Mutational analysis of a minibinder against a DUF2442 protein

The target was a DUF2442 domain-containing protein from Phaeodactylibacter sp., possibly one domain of a longer chain. Its site spanned helices, loops and strands, mixing hydrophobic and charged side chains. No binder described here was made or assayed, and all structures and binding effects are predictions.

Target sequence: MIQDEYILSKFNALLPEDKVQVLLKALDLMAEGKFKNKVDCISLAMGIPLFPQIKSIINIEGYKMTVRFDNQEERIIDFLEILEDKKPFHELLLGDYKKFKEVEIIDGTLAWLNIGSWSKDINGNEVFDYYDIDPGLLYENSAPSAGAAVGGGEV

Starting binder, 91 residues: MKKTLEERVEELLIEFRREIRGEEYVIFKAAKRIAAQADGDAEALRKYIELFEEEYRENPEKYKEEEAREGYKKAYKFYLELLEIFEEAQQ

A model of the two together, with the target as the first chain:
Amino acid sequence: MIQDEYILSKFNALLPEDKVQVLLKALDLMAEGKFKNKVDCISLAMGIPLFPQIKSIINIEGYKMTVRFDNQEERIIDFLEILEDKKPFHELLLGDYKKFKEVEIIDGTLAWLNIGSWSKDINGNEVFDYYDIDPGLLYENSAPSAGAAVGGGEV
Amino acid sequence: MKKTLEERVEELLIEFRREIRGEEYVIFKAAKRIAAQADGDAEALRKYIELFEEEYRENPEKYKEEEAREGYKKAYKFYLELLEIFEEAQQ
């Protein structure tokens, strides 16, 4: 997997002492039995999110976005395939193209700051939770940009 | 080695993050905020959990879809486990 290769590349670049600490944390996570994938445990031990994070939006054409992920991949997300009918935020984005294009990158994913819902914080105060999409879902439901090889990724 | 309160909370957040799917992502962001704001205070967290339960009961339209109900259940489980961690630390 391209993500696994990215994580292992990051691990291999660590100083020996840091490698030991990362491995000790990863083994601890594995021993607890809640995380079975070895590379995932190494990623978590390094503080790297398990899912590739979006770094930039290269192009928006219709309801397709070409984005660059932090693992260096360029991928195309087709929002007509991702946005389901009957969901309020999805209907809002599909029905208002100007609003769809007002997307921003926040915390490694795509976010629409003027769409969202109100919730409460620990003290009962109102907090506006803007709508964003899980970067893992975006990655899993994207396709490589033209010319990318299966399993290799672009150089 | 014995884990600190902070380490236990961090591990629980990592486990919760692994269970997150698409529309559930805002739920993870809220959980992280609540865990930080509660800051080990079991009573504050318990009061928040009551508000969380009340929101679910009083807003059936918001939880009409199975996906929304599953997201609620995942978050609820997280908050209950977080409460256990806080209560143990206060003994």

The binder's first helix lay against target Lys34, Phe35 and Phe51, its second ran past Asp129 and Asp132, and its second and third both met Ile122. Each variant was built on, and compared with, the current lead, initially the starting binder. Mutations always refer to the binder.

The first variant, p.Gln37Tyr, replaced a second-helix glutamine that packed on target Ile122 and hydrogen-bonded to its backbone. In summary, it was a predicted setback. No reliable pose emerged, so a poor fit of the bulky ring is only a conjecture.

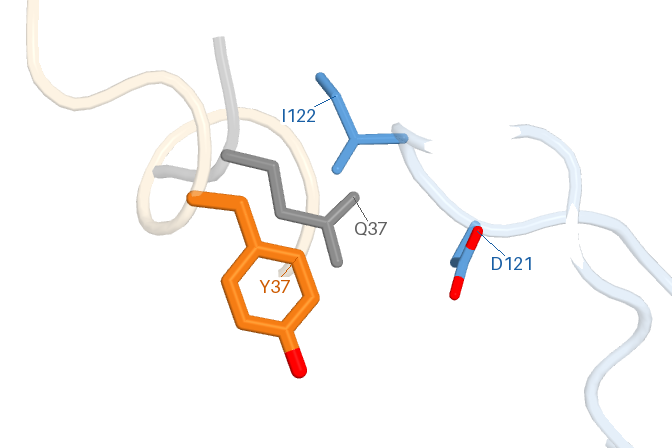
Close-up of p.Gln37Tyr by target Asp121 and Ile122, with the old side chain gray, the new one orange and target residues blue. Throughout, dashed lines are the polar contacts of just the one model drawn; the discussion ignores those that don't recur across predictions.

In the third helix, p.Ala44Phe enlarged a residue that grazed target Ile122. With it engineered in, the target was expected to find the binder a looser partner. The ring did pack on Ile122, but perhaps crowded neighboring binder side chains.

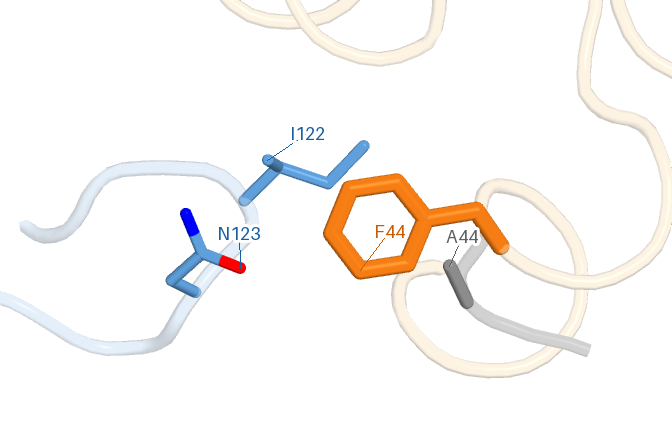
Close-up of p.Ala44Phe with target Ile122 and Asn123.

Next, p.Glu15Tyr+p.Tyr48His changed a first-helix glutamate salt-bridged to target Lys34 and a third-helix tyrosine resting on target Asp121 and Ile122. The pair left the predicted hold about as it was. Tyr15 packed on target Lys34 and Phe35, His48 kept only Ile122, and binder Arg18 paired with target Asp40. Gains may have offset losses.

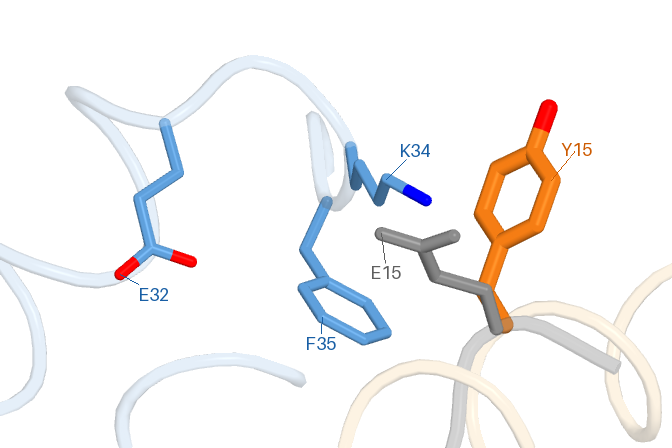
Close-up of p.Glu15Tyr with target Glu32, Lys34 and Phe35.

The variant p.Ile20Val+p.Gln37Glu altered a loop residue just reaching target Asp134 and the glutamine bonded to target Ile122. Overall, it was a predicted improvement and became the current lead. Val20 remained marginal, while Glu37 kept the backbone bond and added packing on target Asp121. Binder Arg33 also bonded to the backbone of target Lys120. Closer seating may have helped, although neither mutation was tested alone.

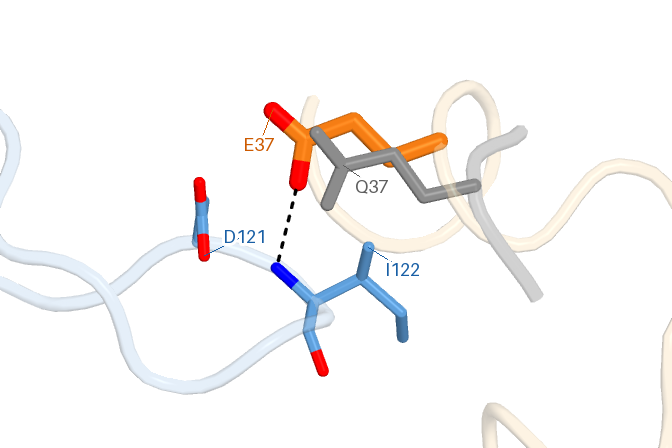
Close-up of p.Gln37Glu with target Asp121 and Ile122.

In p.Arg21Met+p.Tyr48Lys, the residues replaced were a loop arginine skirting target Asp134 and the tyrosine on target Asp121 and Ile122. The target was predicted to find this a far looser partner. Met21 stayed peripheral, Lys48 touched only Ile122, and binder Glu37 lay near the like-charged Asp121. Histidine had shed the same Asp121 contact without net cost, so losing the ring at 48 or the positive charge at 21 may have mattered more.

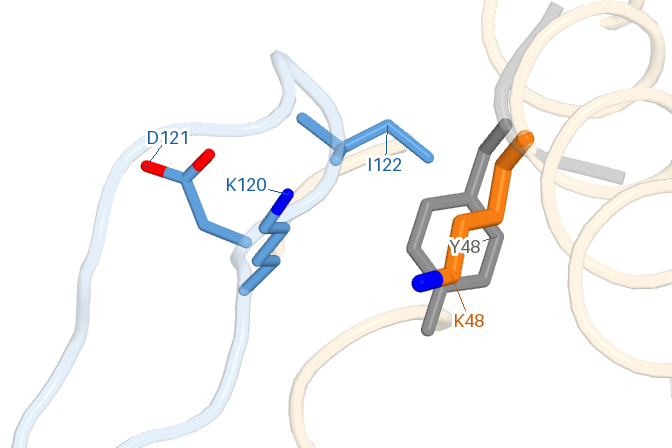
Close-up of p.Tyr48Lys with target Lys120, Asp121 and Ile122.

The pair p.Glu15Thr+p.Ala44Tyr exchanged the glutamate bridging to target Lys34 and the alanine beside target Ile122. It left the modelled hold much looser. Thr15 scarcely reached the target. Tyr44 and binder Leu51 packed on Ile122, but binder Arg33 lost its hydrogen bonds to target Ser119 and Lys120. As with phenylalanine, bulk at 44 may have disturbed the fit, though the shortened residue 15 could share responsibility.

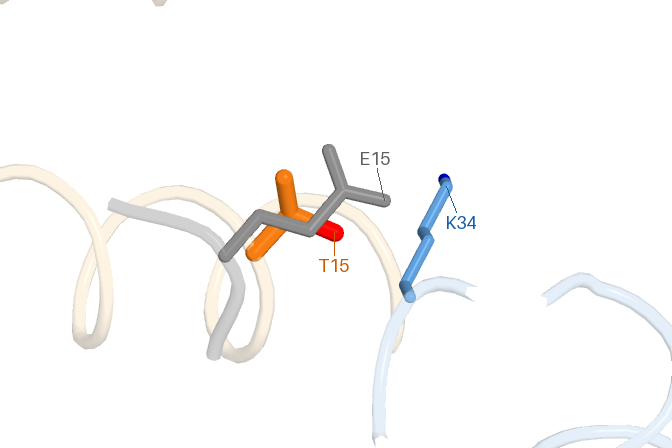
Close-up of p.Glu15Thr with target Lys34.

With p.Glu24Pro+p.Glu37Gln, a second-helix residue lacking steady contact was changed, along with the glutamate on target Asp121 and Ile122. The result was a predicted setback. Pro24 brushed target Tyr131, Gln37 lost Asp121, and binder Arg33 released the backbone of target Lys120. This was consistent with a preference for glutamate at 37, but proline confounded the comparison.

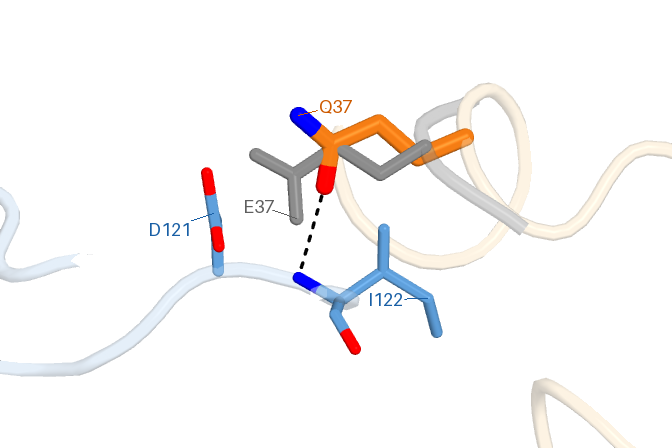
Close-up of p.Glu37Gln with target Asp121 and Ile122.

The variant p.Val20His+p.Ile34Trp replaced the valine near target Asp134 and a second-helix isoleucine packed on target Asp121 and Ile122. It was expected to make a far looser partner for the target. His20 made no lasting contact and Trp34 retained only Ile122, while binder Arg17 and Tyr25 lost packing on target Phe51 and Pro135, respectively. The large indole may have shifted the binder.

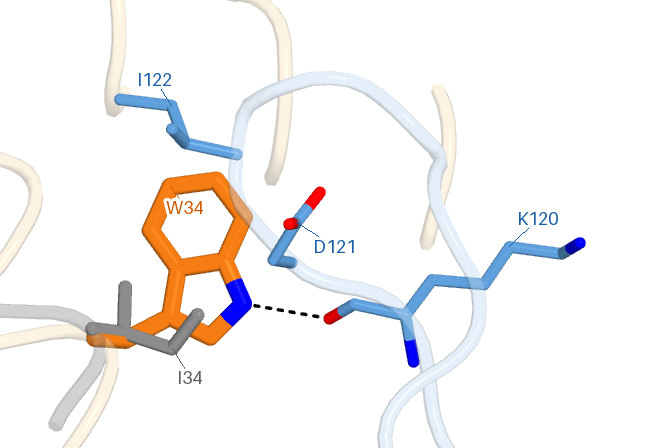
Close-up of p.Ile34Trp with target Lys120, Asp121 and Ile122.

In p.Glu37Thr+p.Ala38Leu, both original residues packed on target Ile122, and the glutamate also bonded to its backbone. The mutations left the computed hold much looser. The pose was too uncertain to read, although threonine could lack the reach for that bond and leucine could crowd the site.

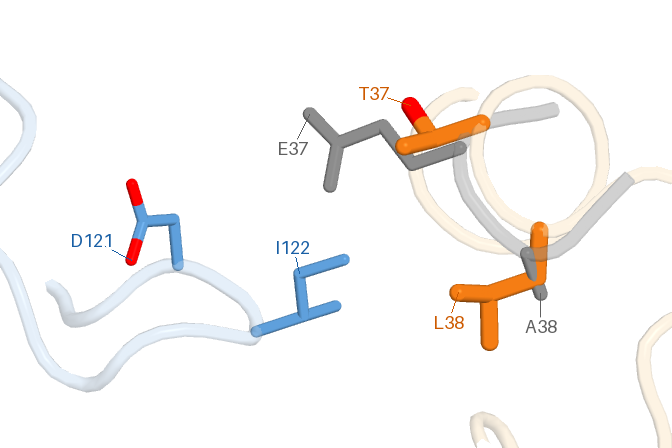
Close-up of p.Glu37Thr+p.Ala38Leu with target Asp121 and Ile122.

The mutation p.Glu23Asp shortened a loop residue that formed a salt bridge with target Lys87 and a hydrogen bond with His90, near the like-charged Asp85. In sum, it was predicted to be neutral. Asp23 kept only Lys87, suggesting that the retained charge pairing sufficed.

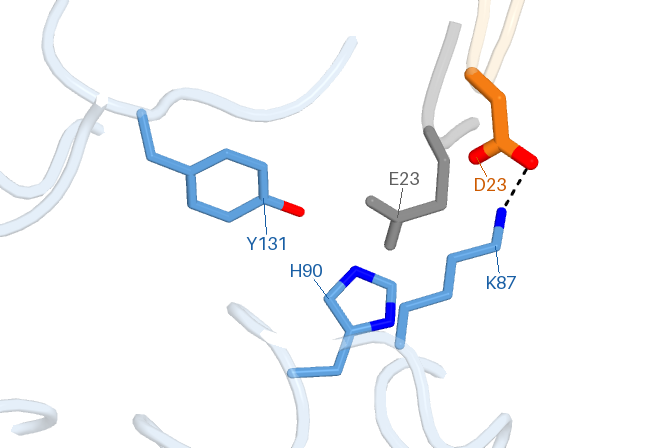
Close-up of p.Glu23Asp with target Lys87, His90 and Tyr131.

In the second helix, p.Ala30Arg replaced an alanine that hardly reached target Asp129. The target was predicted to find this a tighter partner, and it became the current lead. Arg30 formed a salt bridge with Asp129, hydrogen-bonded to target Ser117 and packed on Ser119. The long, positive side chain probably bridged a gap to this polar, acidic strand surface.

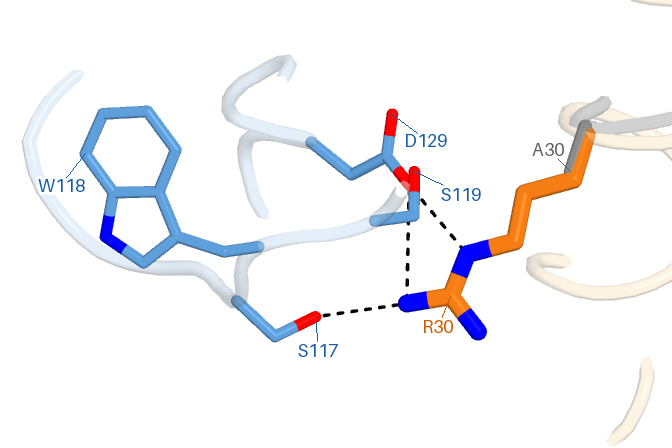
Close-up of p.Ala30Arg with target Ser117, Trp118, Ser119 and Asp129.

On this lead, p.Glu23Asp again shortened the partner of target Lys87. It left the predicted hold essentially as it was. The salt bridge persisted, now near target Asp85, so either acid apparently served.

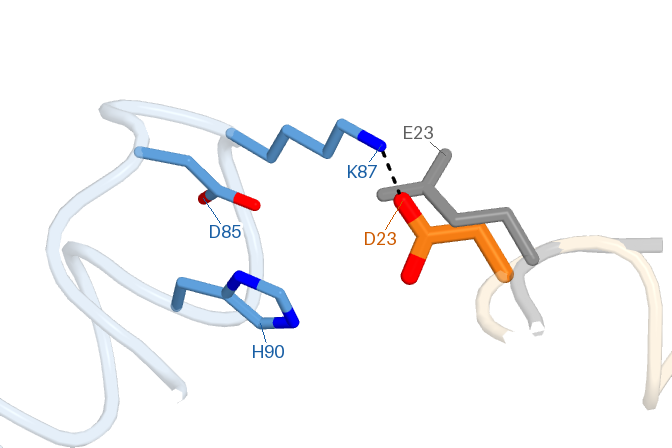
Close-up of p.Glu23Asp with target Asp85, Lys87 and His90.

The mutation p.Leu51Ile altered a third-helix residue grazing target Gly124. It amounted to a neutral change in the model. Ile51 only skimmed target Lys120, Asn123 and Gly124, probably too lightly to matter.

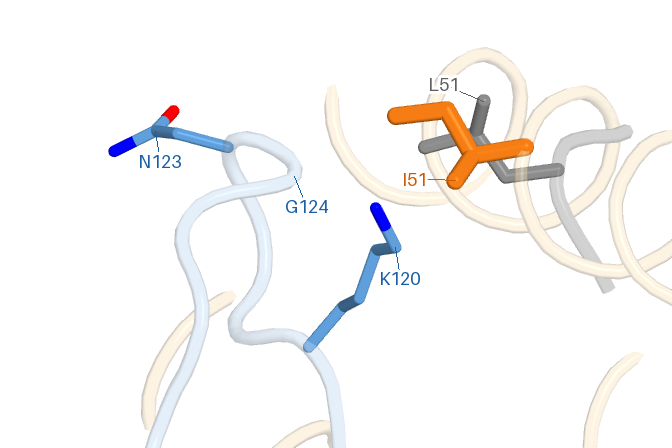
Close-up of p.Leu51Ile with target Lys120, Asn123 and Gly124.

Next, p.Arg18Leu+p.Glu23Asp combined replacement of a first-helix arginine lying on target Phe35 with shortening of the acid paired with target Lys87. The target was expected to find this a tighter partner, and it became the current lead. Leu18 packed on target Phe35, Leu50 and Phe51, while Asp23 kept its salt bridge. Because Asp23 alone had been neutral, the gain probably came from matching leucine to this hydrophobic patch.

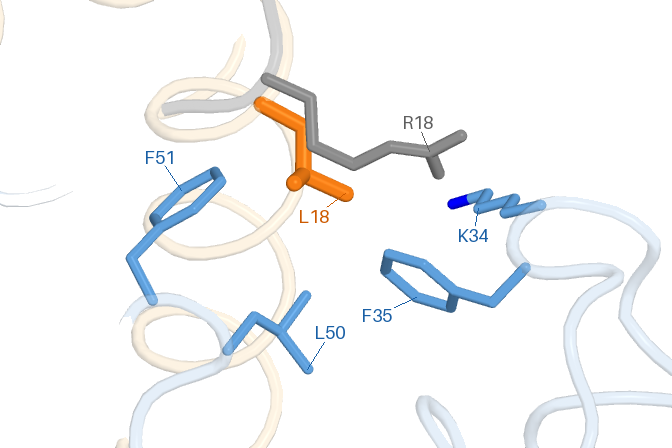
Close-up of p.Arg18Leu with target Lys34, Phe35, Leu50 and Phe51.

In the third helix, p.Phe52Ile changed a residue with no steady target contact. It left the modelled hold about the same. Ile52 likewise stayed clear, and new packing of binder Leu51 on target Lys120 brought no evident benefit.

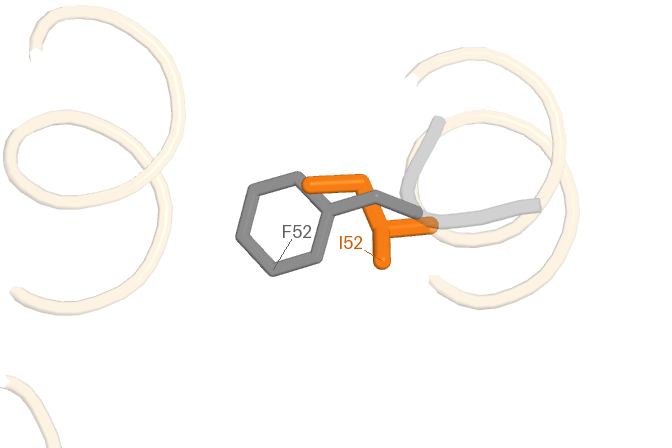
Close-up of p.Phe52Ile, with no target residue near enough to be drawn.

The pair p.Asp23Pro+p.Glu37Gly removed the acids that engaged target Lys87 and target Asp121 and Ile122, respectively. Taken together, it was a predicted setback. Both new residues made only glancing contact, although binder Glu67 paired with Lys87. The lost backbone bond to Ile122, or glycine's weak helix propensity, may have contributed, but proline's share was unresolved.

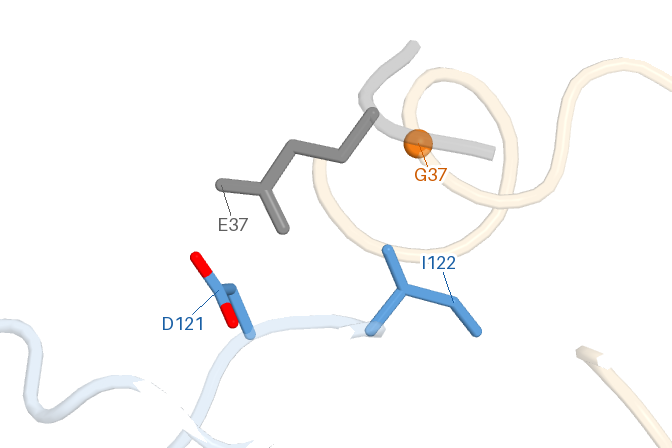
Close-up of p.Glu37Gly with target Asp121 and Ile122.

In p.Ala35Val+p.Leu51Ile, a second-helix alanine without steady contact was changed together with the leucine near target Gly124. The target was predicted to find this an essentially unchanged partner. Val35 stayed off the interface, Ile51 packed on target Lys120, and binder Ala38 lost target Ile122. These small shifts may have cancelled.

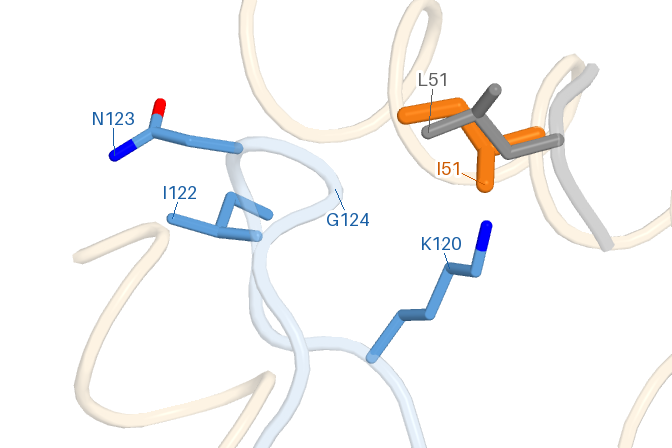
Close-up of p.Leu51Ile with target Lys120, Ile122, Asn123 and Gly124.

Alone on this lead, p.Leu51Ile again replaced the leucine bordering target Gly124. It left the computed hold much as it was. Ile51 touched the target only lightly and binder Ala38 again lost target Ile122, suggesting that neither contact was decisive.

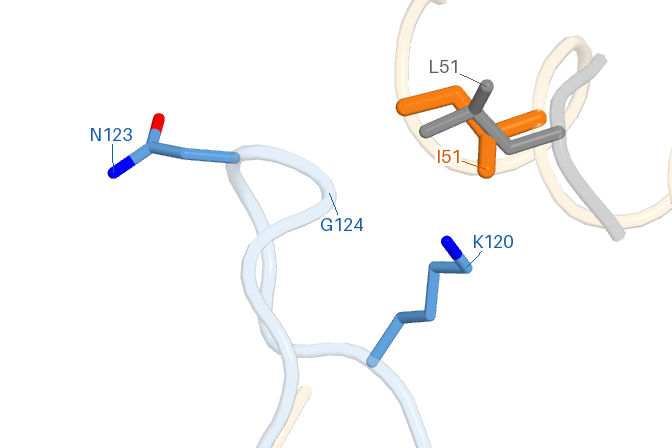
Close-up of p.Leu51Ile with target Lys120, Asn123 and Gly124.

The best design therefore carried p.Arg18Leu+p.Ile20Val+p.Glu23Asp+p.Ala30Arg+p.Gln37Glu. Its interface was modelled with confidence, and its predicted binding was far better than that of the starting binder.

Final sequence: MKKTLEERVEELLIEFRLEVRGDEYVIFKRAKRIAAEADGDAEALRKYIELFEEEYRENPEKYKEEEAREGYKKAYKFYLELLEIFEEAQQ

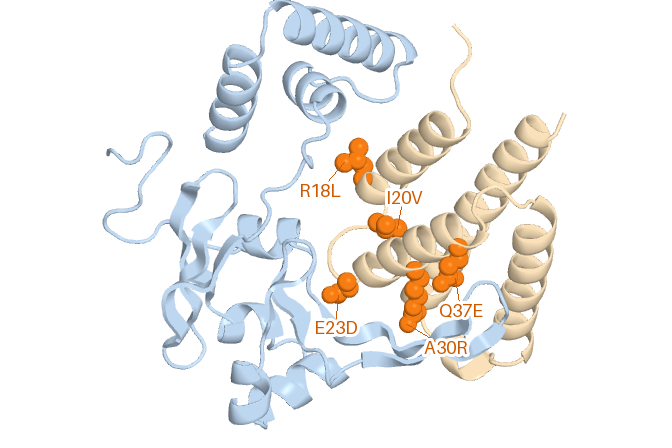
The whole final complex, with the target pale blue, the binder pale orange and side chains that differ from the start as orange spheres.

The predictions favored a hydrophobic side chain at binder position 18, beside Ile14, against the target patch of Phe35, Leu50 and Phe51. Along the target's acidic surface they favored long, positive residues, most clearly Arg30, which shared target Asp129 with binder Arg33. Binder Lys29 paired with target Asp132, and binder Arg17 and Arg21 with target Asp134, beside the packing of binder Tyr25. Acids at binder positions 15 and 23 complemented target Lys34 and Lys87, with either length tolerated at 23.

Around target Ile122, the favored binder residues were Ile34, a glutamate at 37 able to reach the backbone, small residues at 38 and 44, and a ring at 48, though much of this rested on paired mutations. The predictions argued against added bulk at 34, 37, 38 or 44 and against shortening residue 37, while conservative changes at 35, 51 and 52 offered little.